# Designing a minibinder against a bacterial cytoplasmic protein

Target, a bacterial cytoplasmic protein: MSEAEGKEKLQMSMDPNNLYREDIFTDFKVGRIRQLTPVRVDGGPDKNRKLVFIGETQVRISTNDIIPVQCDIDARNLMEAIEKFPEAVHLQMDRMVKEAQELKRQSESRIIVPGK

Starting binder, 63 residues: SKLAALIELAGIPNVMISDDGSFDAIDDGRPVRFSAFSPEDRRRGHAWKLRQIARAIEEAEAQ

The two are predicted to dock like this:
């Protein structure tokens, strides 16, 4: 019936209670800070939700390899996000390096090639 | 760790990350895009990053 087609609509309904205005800031040197400012449906500020800051950069990890880094910055305003940007990137890299080391360690110590 | 000594900031005006937060990469010789709006792509993108880091660790230890 036609109801089945209507029920399987993609989840494309925008949530009017989860709207943000997005701003991107860069110093053209270390990367970008993406600021998400919560707004109401009329576009005015939503004082009930906090700003969200995301740091974005890229890091060289070998001669030929660069990876993107995207990490939350726990800040209440842009100046604080700028101040915390290096720490946030460093923490995210430390976390990913440790995770990769653990995967490598598990691969090296637990791989026993079965006879089949 | 040898990798920690090799890690450098490579931030430049044109980072790999698109304005919407998605990023592009080369995975196994093929271009791929990891969408910021897809939970699956976020997981796949994270896994891709870990594989690059693991390879870099092996390269550093082989030096």
């Amino acid at each position: 019936m036609s109801e089945a087609e209507g029920k399987e609509k993609l989840q494309m309904s925008m949530d009017p209670n989860n709207l943000y205005r997005e701003d991107i800031f860069t110093d053209f040197k270390v990367g970008r800070i993406r600021q998400l400012t919560p707004v109401r449906v009329d576009g005015g500020p939503d004082k009930n939700r906090k700003l969200v800051f995301i740091g974005e950069t890229q890091v060289r990890i070998s001669t030929n390899d660069i990876i993107p880094v995207q990490c939350d910055i726990d800040a209440r305003n842009l100046m604080e996000a700028i101040e915390k940007f290096p720490e946030a990137v460093h923490l995210q890299m430390d976390r990913m390096v440790k995770e990769a080391q653990e995967l490598k360690r598990q691969s090296e110590s637990r791989i026993i090639v079965p006879g089949k | 760790s040898k990798l920690a000594a090799l890690i450098e900031l490579a931030g430049i005006p044109n980072v790999m990350i698109s304005d919407d937060g998605s990023f592009d990469a080369i995975d196994d010789g093929r271009p791929v895009r990891f969408s910021a709006f897809s939970p699956e792509d976020r997981r796949r993108g994270h896994a891709w990053k870990l594989r690059q880091i693991a390879r870099a660790i092996e390269e550093a230890e082989a030096q």

All structures and binding effects described here were predicted by computer, not measured.

## The binder's second helix

The first candidate, K49W, replaced a binder lysine that lay against target P68 and M96. Compared with the starting design, its predicted binding was much worse. No reliable pose emerged, perhaps because a rigid indole could not fit where a flexible lysine had.

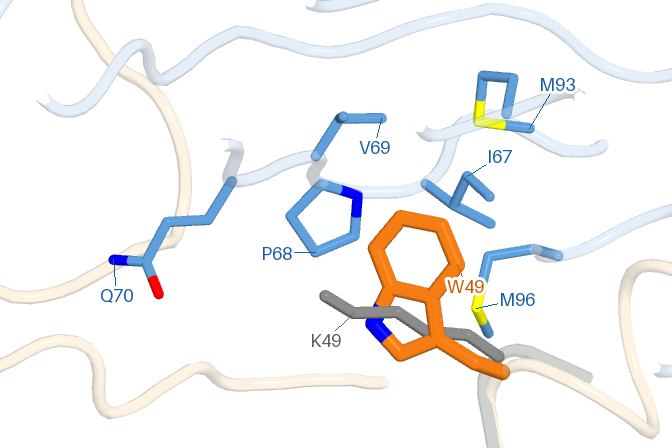
K49W near target P68 and M96, with the old side chain gray, the new one orange and target residues blue. Only one of the repeated predictions is pictured each time, with dashes for its possible hydrogen bonds; only those that persist from model to model count as bonds in the text.

E61D shortened a glutamate that formed a salt bridge with target K104. It appeared inconsequential for predicted binding and was not kept. D61 hardly reached K104, while binder E8 gained a salt bridge to target R60. Either the original bridge mattered little or the new one compensated.

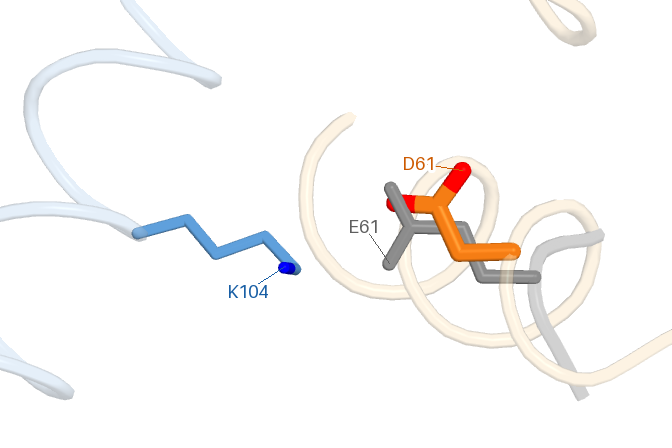
E61D beside target K104.

L50H+I53S changed two residues facing the target's helix: L50 touched M96, E99 and L103, and I53 touched M96, V97 and A100, plus strand residue I67. The resulting binder was predicted to grip far less firmly, and it could not be placed with confidence. Polar side chains probably suited this greasy surface poorly.

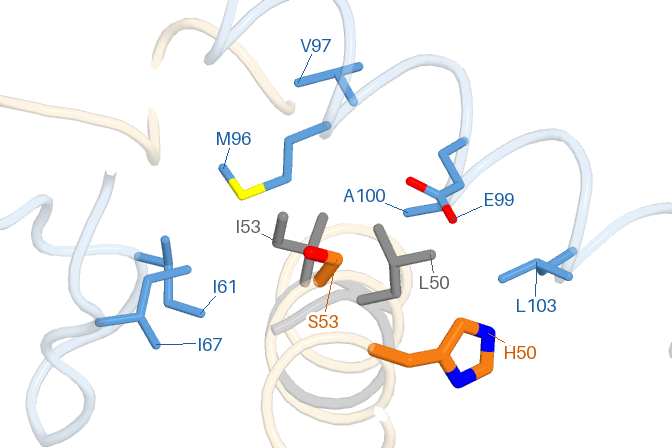
L50H+I53S with target I67, M96, V97, A100 and L103.

G21K+L50F+Q52D altered L50 again, along with a loop glycine whose backbone hydrogen-bonded to target Q70 and a glutamine resting on target I67. The variant showed much poorer predicted binding. Without a credible pose, lost loop flexibility, extra bulk and a charge beside I67 all remained possible causes.

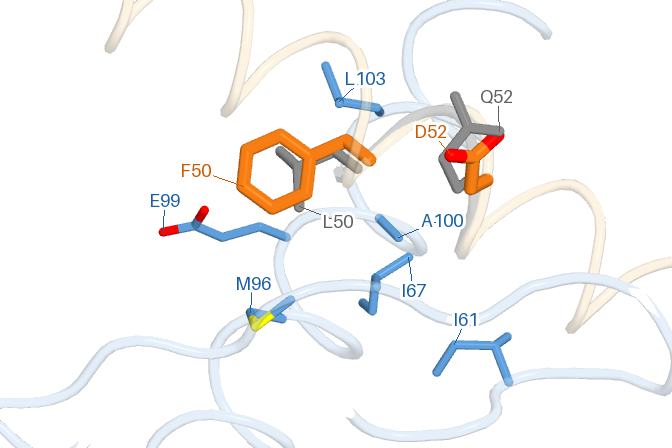
L50F and Q52D near target I67, M96 and L103.

## The long loop and the helix contacts

V15F+I17M changed the binder's long loop. V15 only grazed target Q58, while I17 touched target E56, P68 and Q70 and made a backbone hydrogen bond to R32. Predicted binding was judged better, and this candidate became the current lead. F15 spread across target R32, E56, T57 and Q58, whereas M17 kept only E56. The ring's broad coverage plausibly drove the gain, though the mutations were not tested separately.

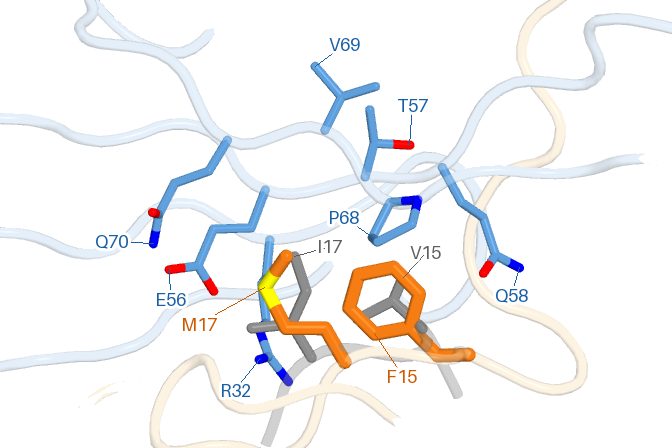
V15F+I17M with target R32, E56, T57, Q58 and P68.

F23Y+I53S paired a change to the second-strand ring touching target P68 with another substitution at I53. It appeared highly detrimental to modelled binding. Y23 still met P68, but S53 only brushed the surface that isoleucine had covered, making lost hydrophobic packing the likelier cause.

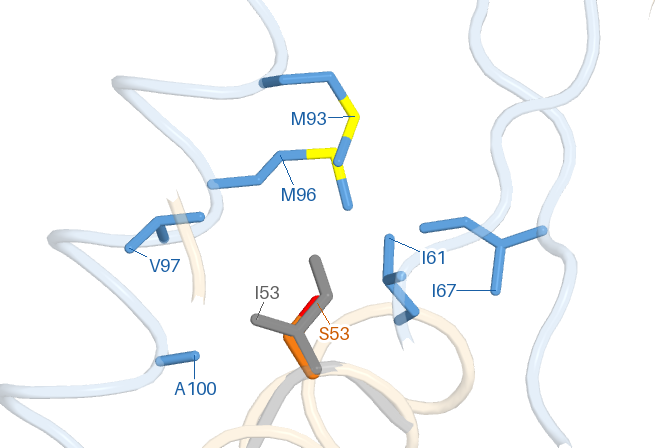
I53S facing target I67, M96, V97 and A100.

F23M+L50Q+A56P replaced the same ring, the leucine on the target's helix, and an alanine touching target I61. This binder was expected to hold far less firmly than the current lead, and no dependable pose was found. Proline tends to break helices and glutamine makes a nonpolar contact polar, but the blame could not be apportioned.

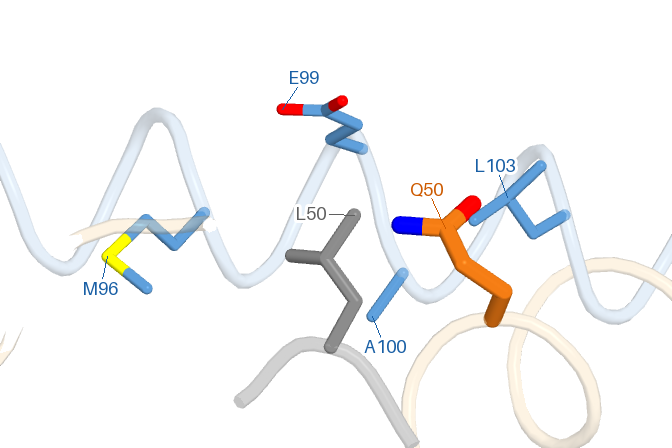
L50Q laid onto the earlier design's pose, near target M96, E99, A100 and L103.

A56R alone put a long, charged side chain in place of that alanine. It showed much poorer predicted binding. R56 touched target I61 and S62 and hydrogen-bonded to the I61 backbone, but binder L3 lost I61 and binder I12 lost its backbone bond to target K29. Accommodating arginine may have disturbed the wider fit.

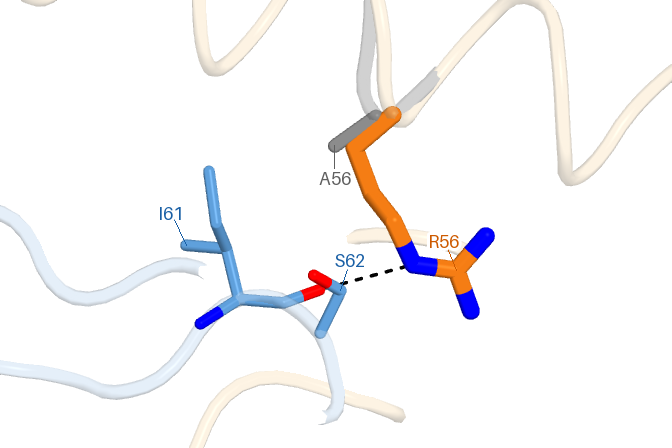
A56R beside target I61 and S62.

I12S+I53M revisited I53 and changed a loop isoleucine that lay on target F28, K29 and G31 and bonded to the K29 backbone. Binding was computed to be worse. S12 barely reached the target, and M53 kept the helix contacts but lost target I67. Either loss of packing could have been responsible.

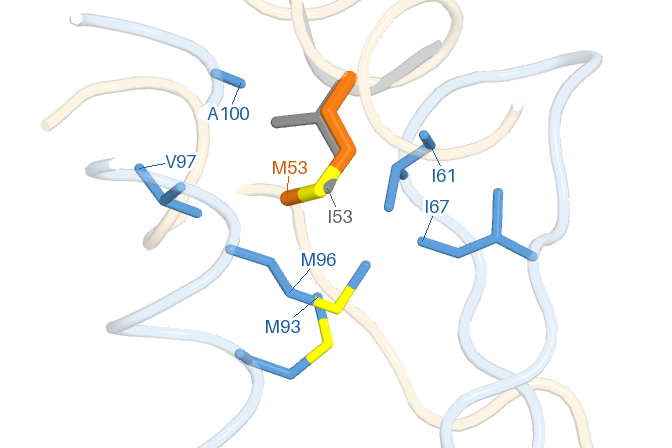
I53M among target I67, M96, V97 and A100.

Q52M replaced the glutamine resting on target I67. It appeared beneficial to predicted binding and joined the current lead. M52 touched both I67 and D65 on the target, and binder W48 gained target P68. A flexible, nonpolar side chain probably covered I67 better than an amide had.

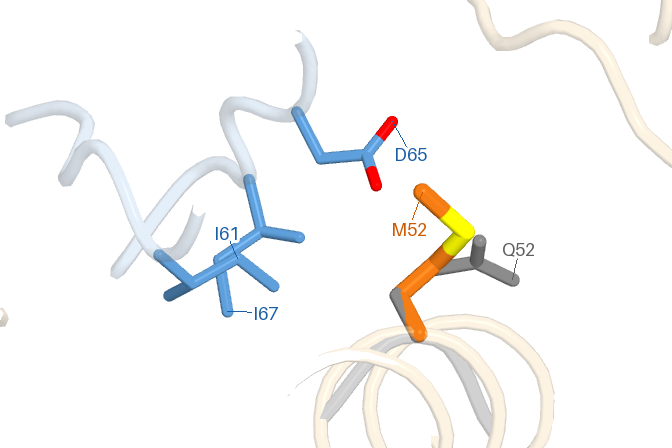
Q52M with target I61, D65 and I67.

## The loops flanking the first strand

F15R exchanged the ring lying across target R32, E56, T57 and Q58 for arginine. The binder was predicted to grip less firmly. R15 barely met Q58 and formed no salt bridge with E56, supporting the idea that the ring's packing was useful.

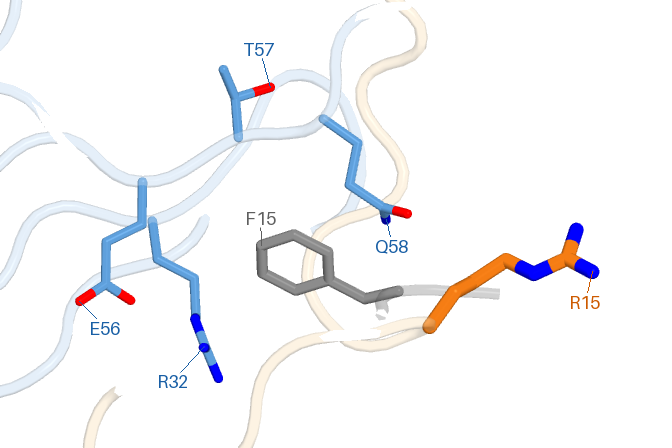
F15R near target R32, E56, T57 and Q58.

I12Y+H46R changed the isoleucine on the target's F28 loop and a second-helix histidine hydrogen-bonded to target E99. The variant showed poorer modelled binding. Y12 kept the old contacts and added target T26, and R46 formed a salt bridge with E99. However, binder E8 lost its salt bridge to target R60 and binder W48 lost target P68, which may have outweighed the gains.

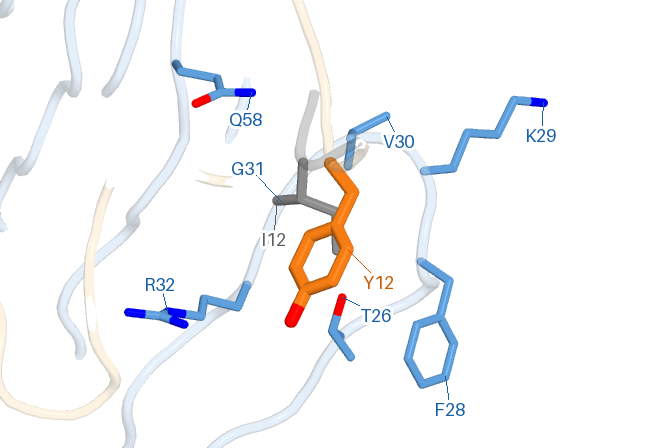
I12Y against target T26, F28, K29 and G31.

I7L changed the branching of a loop residue touching target V59. Its predicted binding was worse than the current lead's. L7 met target M93 instead, and binder G11 and P13 lost backbone hydrogen bonds to target Q58, suggesting a loosened strand pairing.

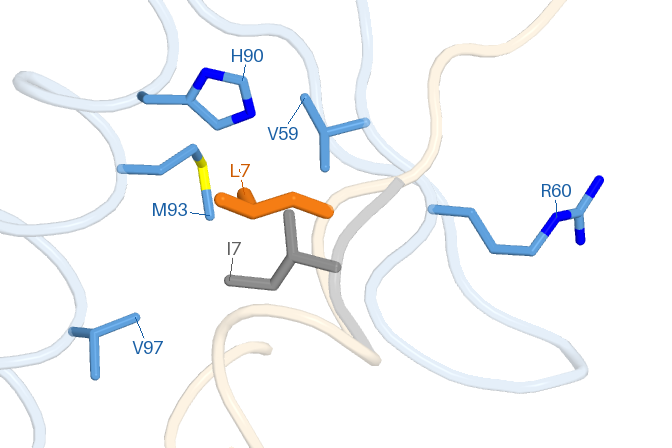
I7L near target V59 and M93.

I7L+P13R+N14D combined that leucine with changes to two loop residues: P13 bonded through its backbone to target Q58, which N14 only grazed. The combination appeared beneficial to predicted binding, and all three mutations entered the current lead. L7 now touched target V59, I61 and M93, while R13 and D14 made the same contacts as their predecessors. Since I7L alone had fared worse, the loop changes mattered, perhaps by letting the leucine settle differently.

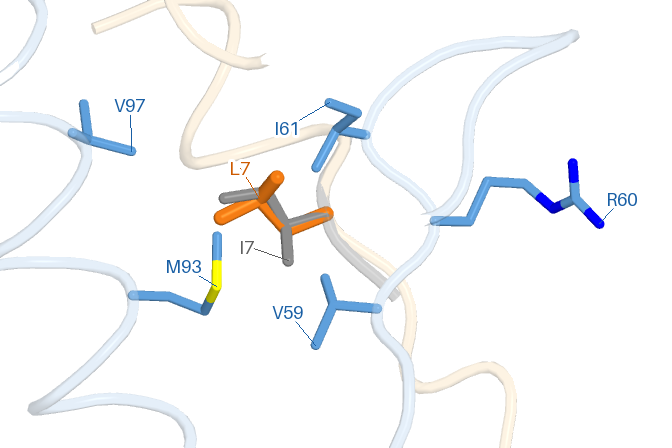
I7L with target V59, I61 and M93.

## The strand, loop and helix together

F15W+W48M enlarged the loop's ring and removed a second-helix tryptophan lying on target I67 and P68. The binder was expected to grip far less firmly. W15 retained the phenylalanine's contacts and added target G31, but M48 made no lasting contact. Uncovering I67 and P68 seemed the likelier cause.

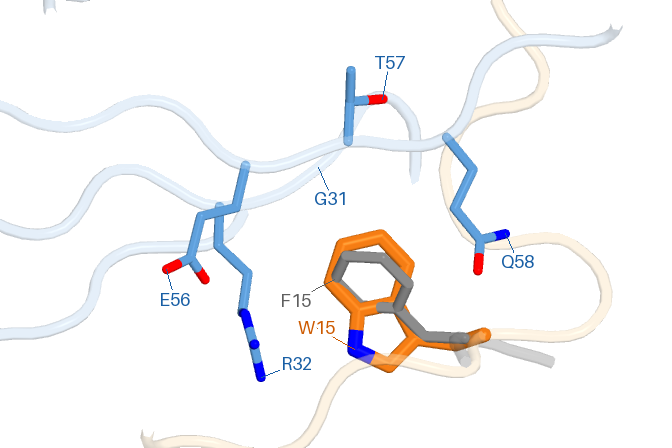
F15W across target G31, R32, E56, T57 and Q58.

E61H removed the acid paired with target K104. It showed much poorer predicted binding. H61 had no stable partner, and the binder's first strand lost packing against target T57, V59 and I66. Because aspartate had been tolerated, nearby negative charge may have mattered more than the bridge itself, though the distant losses had no clear explanation.

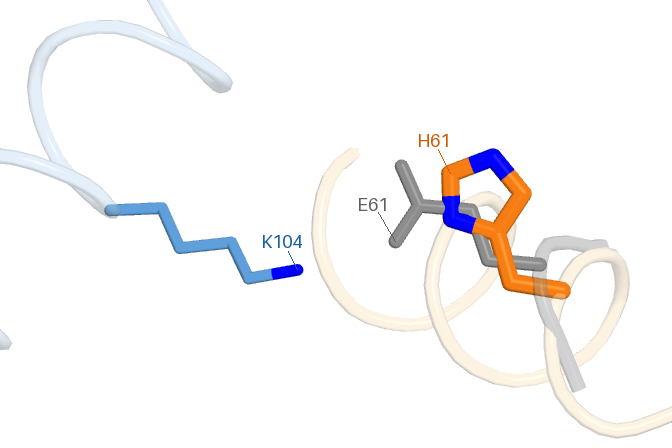
E61H beside target K104.

L9E+D20G changed a first-strand leucine touching target T57 and a loop aspartate that barely reached target R34. Binding was computed to be much worse. The pose shifted, E9 made no steady contact, and binder E8 and A10 lost their backbone bonds to target R60 and Q58. A charge at position 9 may have upset the strand pairing, although a more flexible loop could have contributed.

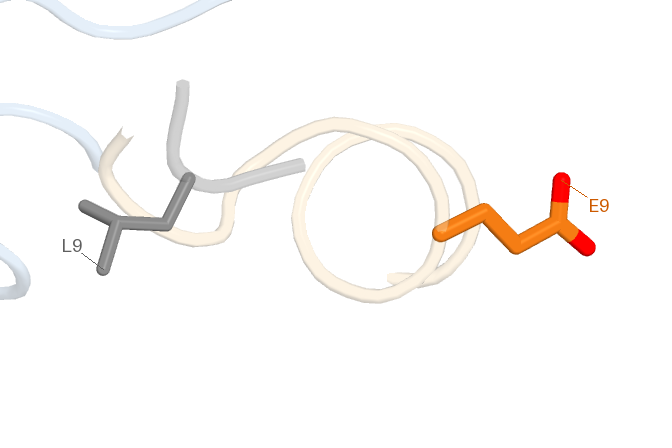
L9E with the old binder laid onto the new pose, where no target residue is close enough to be drawn.

E8R+L50F reversed the charge of the strand residue paired with target R60 and enlarged the leucine on target M96, E99 and L103. It appeared highly detrimental to predicted binding, leaving no trustworthy pose. Repulsion from R60 and crowding against the target's helix were both plausible.

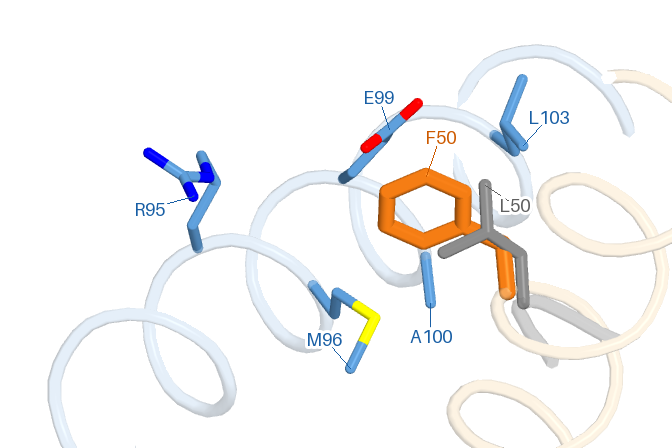
L50F laid onto the earlier design's pose, near target M96, E99, A100 and L103.

## What this target wants from a binder

The best design carried I7L+P13R+N14D+V15F+I17M+Q52M and was predicted to bind far better than the start, with a confidently modelled interface.

Final binder: SKLAALLELAGIRDFMMSDDGSFDAIDDGRPVRFSAFSPEDRRRGHAWKLRMIARAIEEAEAQ

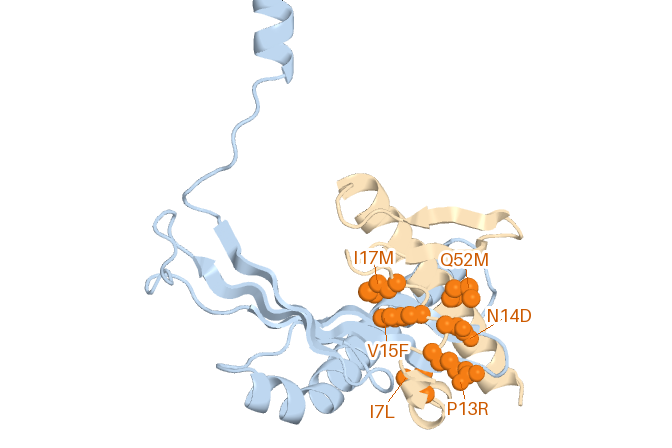
The final complex, with the target pale blue, the binder pale orange and side chains that differ from the start as orange spheres.

The predictions favored a binder strand, residues 8 to 11, paired through its backbone with target Q58 and R60, with nonpolar L9 against target T57. Beside it they favored I12 on the target's F28 loop and a phenylalanine at 15 across target R32, E56, T57 and Q58. Leucine at 7 was favored only alongside R13 and D14.

On the binder's second helix, the predictions favored W48 and M52 over target I67, aliphatic L50 and I53 against the target helix around M96, and a slender lysine at 49. Position 56 did best staying small, and position 61, near target K104, staying acidic.

The predictions disfavored bulk at 49 or 56, arginine at 15, and combinations that put polar residues at 9, 50 or 53 or a ring at 50. Many of those mutations were tested only in groups, so their individual effects remained uncertain. New hydrogen bonds or salt bridges did not ensure better predicted binding when established contacts were lost elsewhere.